A tryptophan on a beta strand near the C-terminus is the landmark of this site on the UPF0102 protein Abor_024_192 from Acetobacter. The site also takes in the loop after that strand and a neighbouring helical stretch. All structures and effects on binding here come from a structure prediction model, so treat them as plausible estimates and not as measurements.

Target sequence: MFFGKNIMQQERIKAQRKVRGARSYQVGIDAEKLAKEELQRTGWTILLERAKTRRGEIDLVAYKGTLLCFFEVKKRKTTGEALACLLPAQQSRLYRAAECLLATHPAWSFEEMRFDLIGFDENNTCIWLEDILRIT

Starting binder, a 71-residue minibinder: NNEIKVFPVPYTVRFEGKRWDIVVVVTVPGGGKPPTFEVIAEDPELPRDPKLKDAVEEFADQLAKELEALQ

Predicted starting complex, target first:
């Protein structure tokens, strides 16, 4: 009986870890999906989603007209983590990640570049902060 | 430290297809006192929708806490 019990416990632990990982992944996917839909509804063209670079990750990259924008996306009861872009290291991370993407996408043509935050509350109400990296 | 610090932080907020320019004025009084905020808008017609008002004030409260933490 000890042998069978140990096997069932290992499978339960594995299942618990898989459920936790899937839930975290699904939350990230849900927020970015909502932001993508909001951008498309308001006339933006999505260039990249979850763009990983050696210097960090950008949640969405999109353009509208001659404006290229890098987006941070949050779904929370609060906007506290959105303000993490006020920290010098996190601002530097966002800027360096965007530089990496620009270097690997020389065909991107734009006249302006901006960093925005798109937030959703628990009821999926959208609030959008433009130009978040100009805060002094 | 009894130095009071004031941070006027401008934002452009988009909600339901409209745009508002606001300034969140954060006061960090020091001395263990909590930070405060005030949301100032040029447009007196900020939506009466409680969802927008609550979201902006919640955002401003978190901004105030983050600015205090950076001191």
């Amino acid at each position: 009986m000890f042998f069978g019990k140990n096997i069932m416990q290992q499978e339960r632990i594995k299942a618990q870890r898989k459920v936790r990982g899937a839930r975290s992944y699904q939350v990230g996917i849900d927020a970015e999906k909502l932001a993508k839909e909001e951008l498309q509804r308001t006339g933006w063209t999505i260039l990249l989603e979850r763009a990983k670079t050696r210097r960090g990750e950008i949640d969405l990259v999109a353009y509208k007209g001659t404006l290229l924008c890098f987006f941070e996306v949050k779904k929370r009861k609060t906007t506290g983590e959105a303000l993490a872009c006020l920290l010098p290291a996190q601002q530097s991370r966002l800027y360096r990640a965007a530089e990496c993407l620009l270097a690997t996408h020389p065909a991107w043509s734009f006249e302006e570049m901006r960093f925005d935050l798109i937030g959703f509350d628990e009821n999926n109400t959208c609030i959008w902060l433009e130009d978040i990296l100009r805060i002094t | 430290n009894n130095e009071i610090k004031v941070f006027p932080v401008p934002y452009t907020v988009r909600f339901e297809g409209k745009r508002w320019d606001i300034v969140v004025v954060v006061t960090v009084p020091g001395g263990g006192k909590p930070p405060t905020f005030e949301v100032i808008a040029e447009d007196p017609e900020l939506p009466r929708d409680p969802k927008l008002k609550d979201a902006v004030e919640e955002f401003a409260d978190q901004l105030a806490k983050e600015l205090e933490a950076l001191q």

The binder's first strand pairs with the target's strand through backbone hydrogen bonds, from Thr12 to target Glu130 and from Arg14 to target Trp128. Binder Arg14 also lies against both of those target residues and, like binder Arg19, forms a salt bridge with Glu130. Binder Tyr11 and Val13 rest on target Leu129, and Phe15 on target Thr125. From the binder's helix, Phe59 reaches target Leu83 and Leu129. Every replacement is in the binder, and each variant is compared with the reference, meaning the best design so far.

Val9Arg with Tyr11Met underperforms the starting design in silico. Val9 has no stable contact in the reference, while the Tyr11 ring covers target Leu129. The variant cannot be placed reliably on the target, so its new contacts are unknown and either replacement could be responsible.

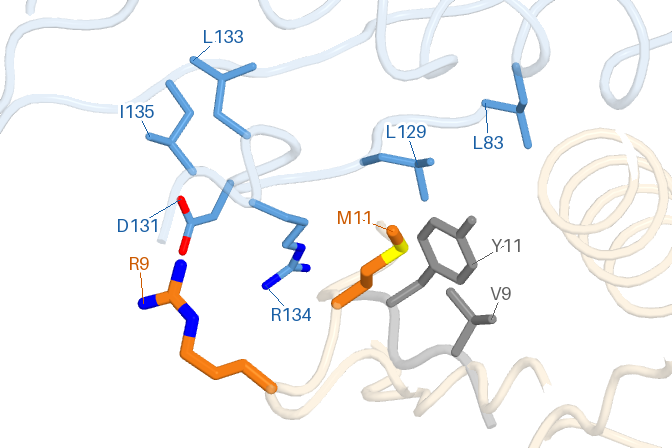
Tyr11Met and Val9Arg near target Leu83, Leu129, Asp131, Arg134 and Ile135, with old side chains in gray, new ones in orange and target residues in blue. These views use one predicted model apiece and draw its polar contacts as dashes; the discussion ignores those that don't recur across predictions.

Glu58Met with Glu66Asn is predicted to strengthen binding greatly. Both sit on the binder's helix. Glu58 only grazes target Thr78, whereas Met58 lies against target Gly80 and Glu81. Glu66 has no lasting partner, but Asn66 hydrogen bonds to the backbone of target Leu86 and rests on Pro88. The binder also shifts, so that its Lys51 gains a salt bridge with target Asp121 and its Val13 leaves target Leu129.

Methionine plausibly suits the open surface over a glycine and avoids placing an acid near target Glu81, while an amide can donate a hydrogen bond that a carboxylate cannot. The two contributions are not separated here, and both replacements go into the new reference.

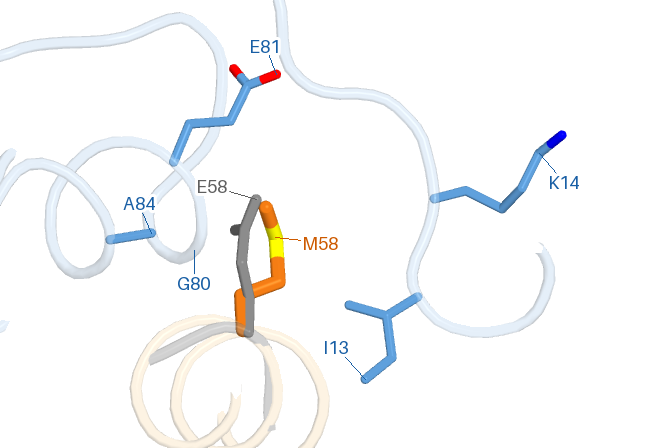
Glu58Met near target Gly80, Glu81 and Ala84, with the old binder laid onto the new pose.

Phe15Val with Lys51His gives a far poorer predicted binder. In the reference, Phe15 spans target Thr125 and Ile127, but the smaller valine reaches only Ile127. His51 gives up the salt bridge with target Asp121 and merely brushes Thr79, as might be expected of a shorter, mostly neutral side chain. Either loss could matter, and a new contact between binder Val9 and target Ile135 does not make up for them.

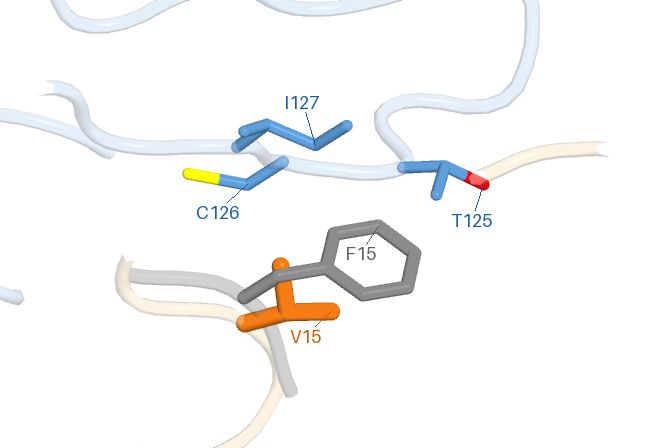
Phe15Val beside target Thr125, Cys126 and Ile127.

Asn66Glu with Glu68Ala is predicted to weaken binding. Glu66 touches target Leu87 and Pro88 but lacks the asparagine's hydrogen bond to the Leu86 backbone. Position 68 stays off the interface with either residue. Binder Met58 gains target Ala84, while binder Gln62 loses it and the Lys51 salt bridge disappears. This supports a role for the amide at 66, although an indirect effect of Ala68 remains possible.

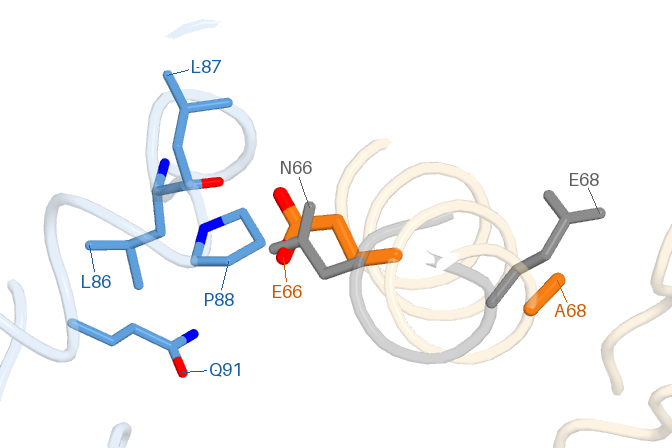
Asn66Glu and Glu68Ala, shown with target Leu86, Leu87, Pro88 and Gln91.

Pro10Gln with Tyr11Lys outperforms the reference in silico. Gln10 keeps the backbone hydrogen bond to target Arg134, though it loses the proline's packing against that residue. Lys11 still lies on target Leu129 and adds hydrogen bonds to the backbone of target Asp131 and Arg134. Lysine seems able to do two jobs here, with its methylenes covering the leucine and its amino group reaching the loop's carbonyls. Gln10 may contribute too, and the pair is carried forward.

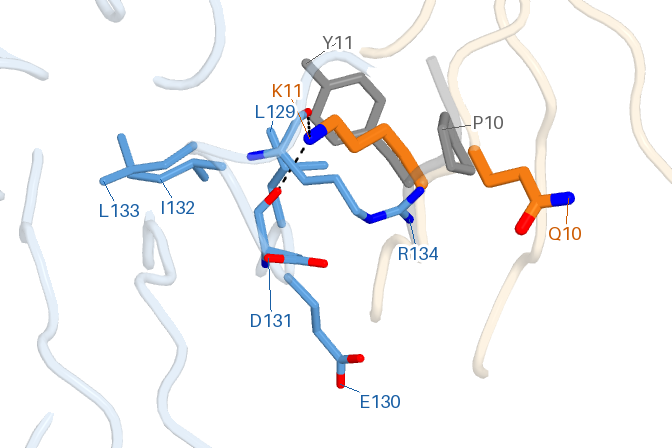
Tyr11Lys and Pro10Gln alongside target residues Leu129 through Arg134.

Glu16Ala with Asp54Glu leaves predicted binding about the same. Glu16, in a binder loop, only skims target Cys126, and Asp54 on the helix does the same with target Gly80. Neither new side chain holds a contact, so there appears to be little to lose at either position. The reference stays.

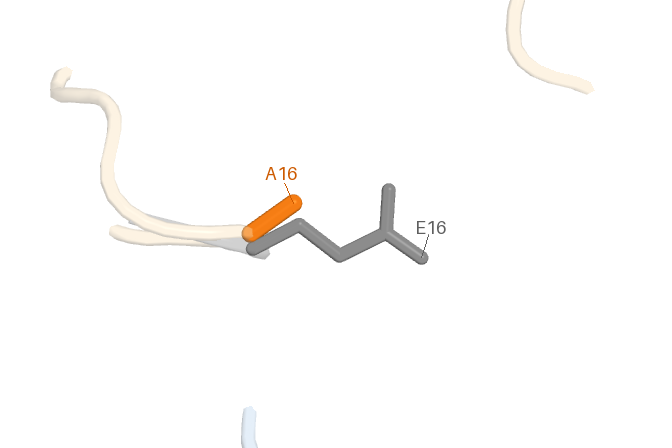
Glu16Ala, with no target residue close enough to be drawn.

Val9Ile with Met58Lys performs on a par with the reference in silico and is not kept. Isoleucine meets target Ile135 just as valine does. Lys58 keeps the contact with target Gly80 but drops the one with Glu81. Methionine itself therefore seems dispensable, and a long side chain without a negative charge may be all this position needs.

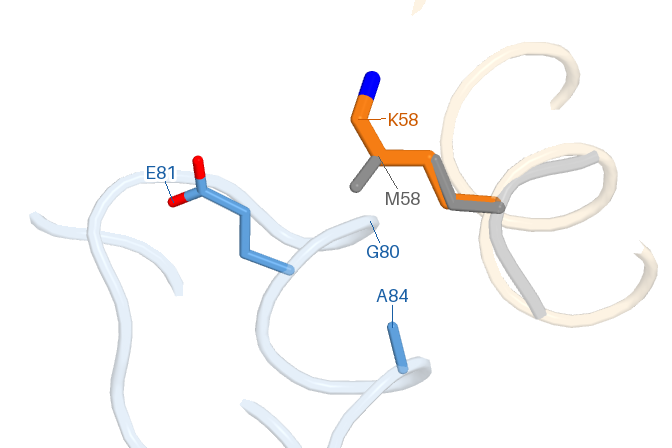
Met58Lys facing target Gly80, Glu81 and Ala84.

Asp49Ile with Phe59Tyr makes a better predicted binder, which becomes the reference. Position 49 lies in a loop and engages the target neither before nor after. Tyr59 keeps the ring against target Leu83 and Leu129, loses the phenylalanine's contact with Leu86, and shows no new hydrogen bond to the target. The contacts do not explain this gain.

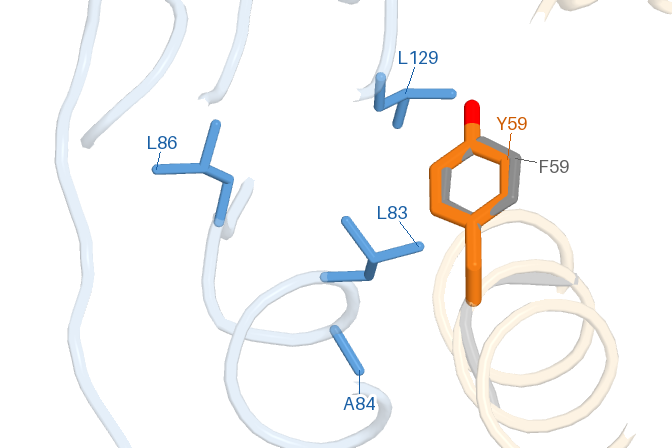
Phe59Tyr among target Leu83, Ala84, Leu86 and Leu129.

Pro8Val with Phe15His underperforms by a wide margin in silico. Pro8 has only a glancing contact with target Ile135, whereas Phe15 covers target Thr125 and Ile127. No dependable complex emerges for the variant. Histidine is smaller and more polar than phenylalanine, so this and the valine variant suggest that position 15 needs a large nonpolar surface, though each includes a second replacement.

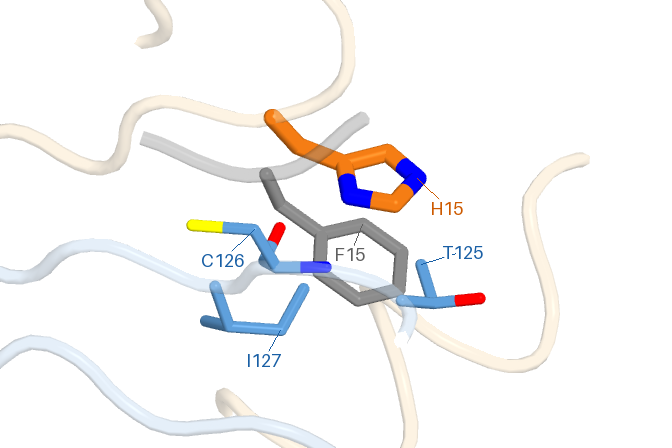
Phe15His next to target Thr125, Cys126 and Ile127.

Arg14Pro with Leu70Phe is predicted to weaken binding severely, and the binder's placement becomes uncertain. In the reference, Arg14 pairs with the backbone of target Trp128 and bridges to Glu130, while Leu70 sits on target Pro88. Proline has neither a backbone NH nor a charge and fits poorly in a paired strand. It is the likelier cause, but the bulkier ring at 70 may add to the cost.

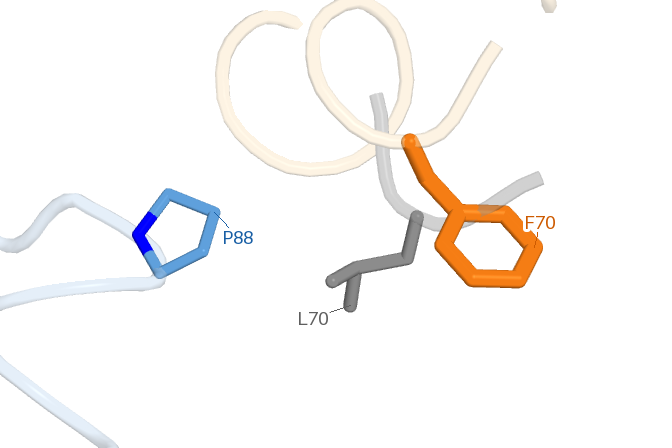
Leu70Phe by target Pro88, with the variant laid onto the earlier design's pose.

Arg14Phe with Leu70Ala is a much poorer predicted binder. Phe14 preserves the backbone pairing and still lies against target Trp128 and Glu130, but it cannot form the salt bridge. The binder shifts and its Arg19 also loses target Glu130, leaving that acid without either arginine. Ala70 falls short of target Pro88. Strand pairing and packing at 14 apparently cannot offset these combined losses.

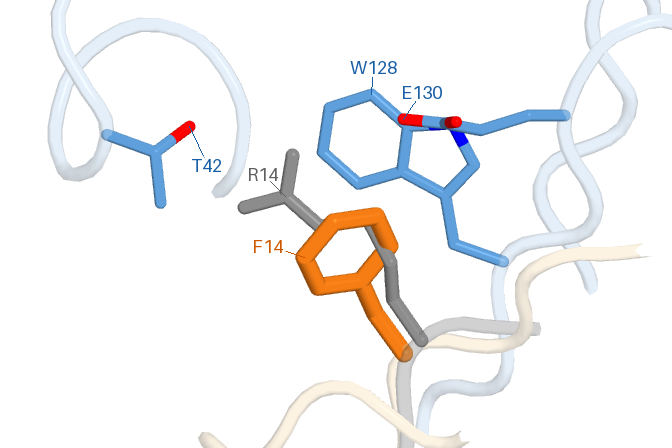
Arg14Phe with target Thr42, Trp128 and Glu130.

Val9Trp with Arg14Ala underperforms in silico. Ala14 retains the backbone bond and contact with target Trp128 but loses all contact with Glu130. Trp9 rests on target Ile135, as valine does, and adds a hydrogen bond to its backbone. Binder Leu67 leaves that isoleucine, and binder Lys51 gains a backbone hydrogen bond with target Thr79. The drop is smaller than in the preceding variant, perhaps because the new bonds compensate or because Leu70 and the Arg19 bridge survive.

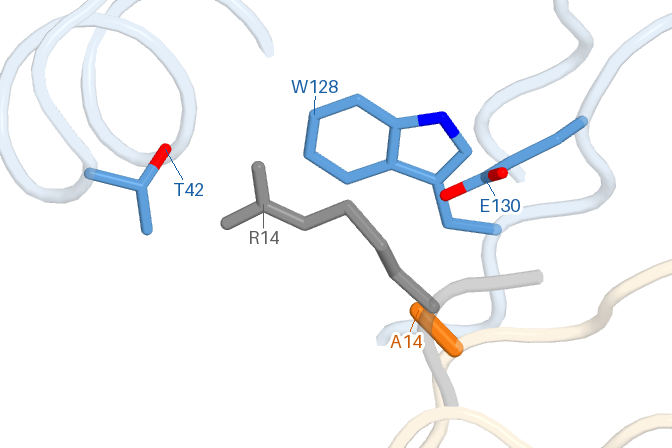
Arg14Ala with target Thr42, Trp128 and Glu130.

Lys11Tyr with Val13Asn is predicted to weaken binding sharply. In the reference, Lys11 bonds to the target's loop and Val13 sits against target Ile127, but the variant has no trustworthy docked arrangement. Earlier references dock with tyrosine at 11, which casts suspicion on Asn13, a polar residue with low strand propensity put next to a hydrophobic partner. Losing the lysine may compound the problem.

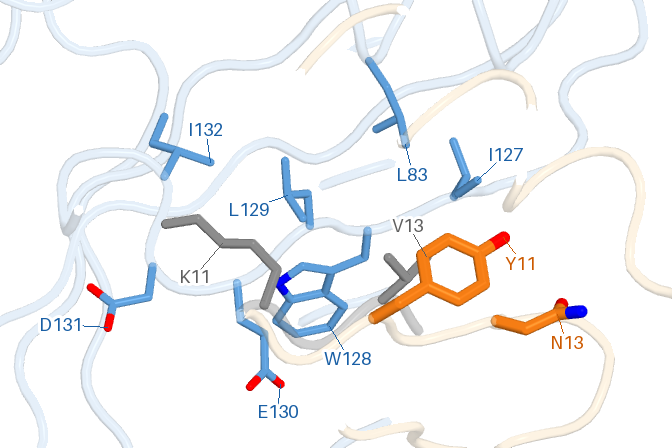
Lys11Tyr and Val13Asn near target Leu83, Ile127, Leu129 and Asp131, with the variant laid onto the earlier design's pose.

Glu42Asp with Asp54Lys makes no appreciable difference to predicted binding. Loop position 42 and helix position 54 have no persistent target contact in either design, which probably explains why even a charge reversal is tolerated. Neither is adopted.

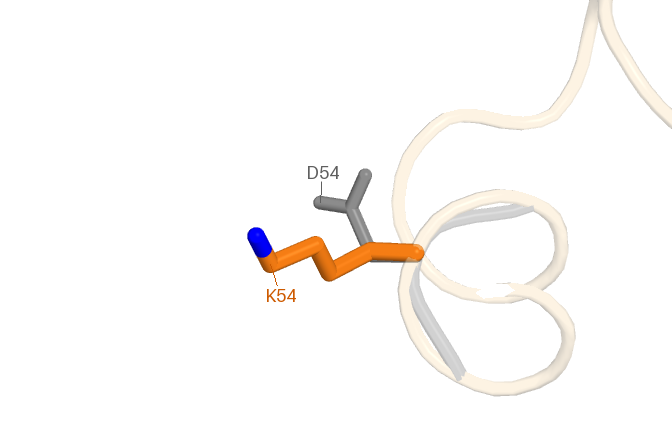
Asp54Lys, with no target residue near enough to show.

Ala41Pro with Asp54Lys roughly matches the reference in silico and is also set aside. Position 41 is on the binder's third strand, and both positions stay clear of the target before and after. A proline seems acceptable here, away from the strand that pairs with the target.

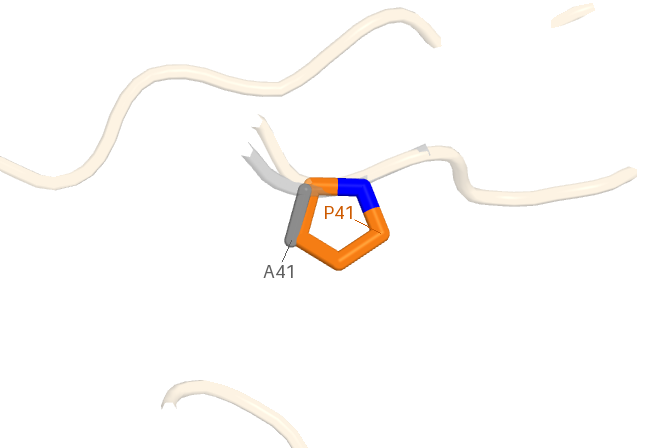
Ala41Pro, with no target residue within drawing range.

Lys11Ser with Arg14Met yields a far poorer predicted binder, whose contacts cannot be assigned with confidence. Serine is probably too short to cover target Leu129 and reach the backbone of Asp131 and Arg134 as lysine does. Methionine resembles the arginine's aliphatic stem but offers no charge to target Glu130.

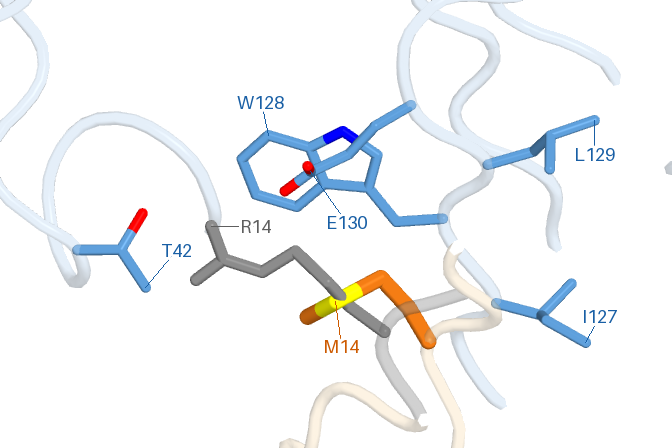
Arg14Met near target Thr42, Trp128 and Glu130, with the variant laid onto the earlier design's pose.

Lys11Asp with Tyr59Ala heavily underperforms in silico, and no reliable binding mode is found. Both original residues touch target Leu129, and Tyr59 also covers target Leu83, so shortening both presumably uncovers much of this hydrophobic patch. Aspartate's side chain also cannot donate hydrogen bonds to the loop's carbonyls.

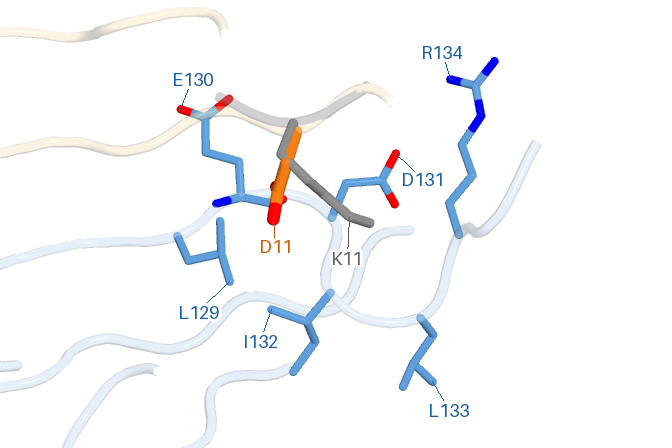
Lys11Asp beside target Leu129 through Arg134, with the variant laid onto the earlier design's pose.

With Lys11Val and Glu16Lys, binding is predicted to weaken greatly, and the complex is too uncertain to interpret. Valine suits a strand but cannot reproduce the lysine's bonds to the backbone of target Asp131 and Arg134. Glu16 hardly reaches target Cys126 and tolerates alanine, which points toward position 11, although a positive charge at 16 could carry its own penalty.

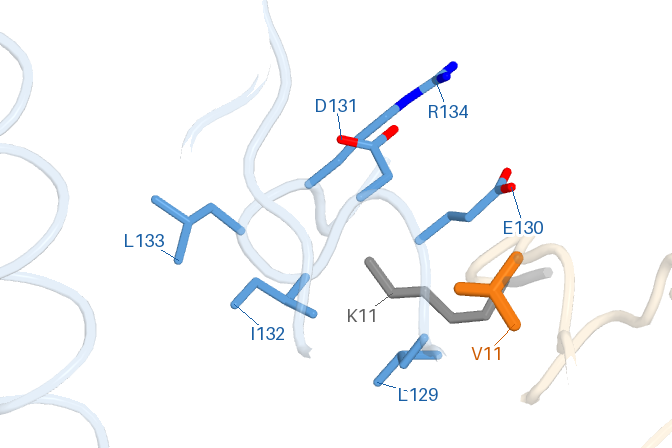
Lys11Val beside target Leu129 through Arg134, with the variant laid onto the earlier design's pose.

Glu42Asp with Leu67Ile is essentially neutral in silico, so the reference stands. Position 42 remains off the interface, and Ile67 meets target Ile135 as leucine does. Binder Phe37 picks up target Gly4, and binder Lys51 gains a backbone hydrogen bond with target Thr79, while binder Lys11 comes near the like charge of target Arg134. These changes may be small or may cancel.

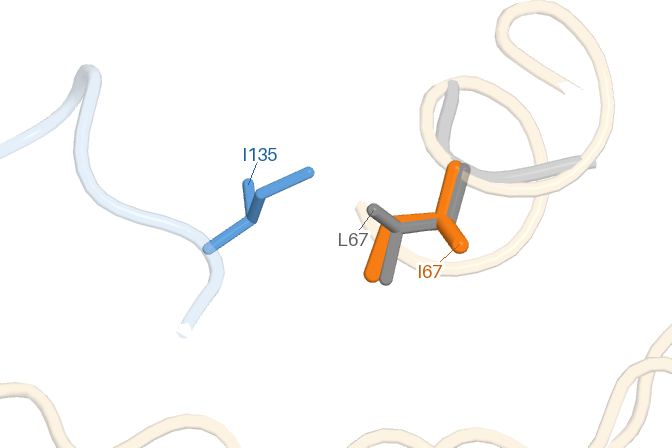
Leu67Ile against target Ile135, with the old binder laid onto the new pose.

The best design overall carries Pro10Gln, Tyr11Lys, Asp49Ile, Glu58Met, Phe59Tyr and Glu66Asn. It is a far better predicted binder than the start, and its interface is modelled with confidence.

Its sequence: NNEIKVFPVQKTVRFEGKRWDIVVVVTVPGGGKPPTFEVIAEDPELPRIPKLKDAVEMYADQLAKNLEALQ

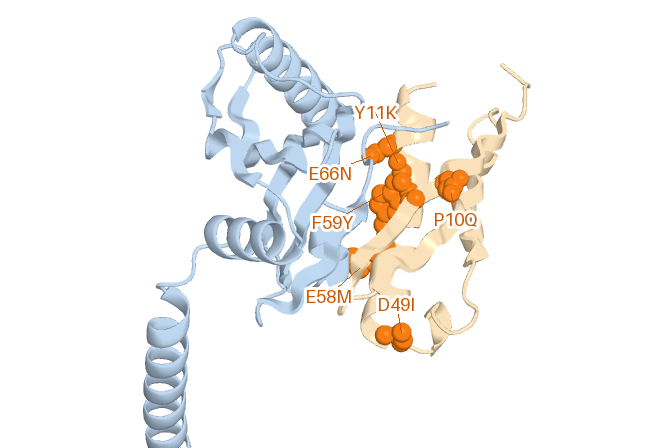
The whole final complex, with the target in pale blue, the binder in pale orange and side chains that differ from the start as orange spheres.

For this target, the predictions favor a binder strand that pairs with the backbone of Trp128 and Glu130 and carries well-matched side chains on both faces. On one face, Arg14 lies on target Trp128 and joins binder Arg19 in bridging to Glu130. On the other, Lys11 crosses target Leu129 to bond with the loop backbone, while nonpolar Val13 and Phe15 cover target Ile127, with the ring extending to Thr125.

Along the binder's helix, they favor an aromatic ring at 59 over target Leu83 and Leu129, a long non-acidic residue at 58 over target Gly80, and an amide at 66 for the backbone of target Leu86. Lys51 pairs with target Asp121, Leu70 covers target Pro88, and aliphatic residues at 9 and 67 meet target Ile135.

Because the replacements come in pairs, these preferences are inferences. With that caution, the predictions argue against removing the positive charge at 14, putting short side chains at 11, making 13 polar, shrinking 15 or 59, and returning an acid to 66. Binder positions 41, 42 and 54 lie off the interface and accept the replacements tried with little predicted effect.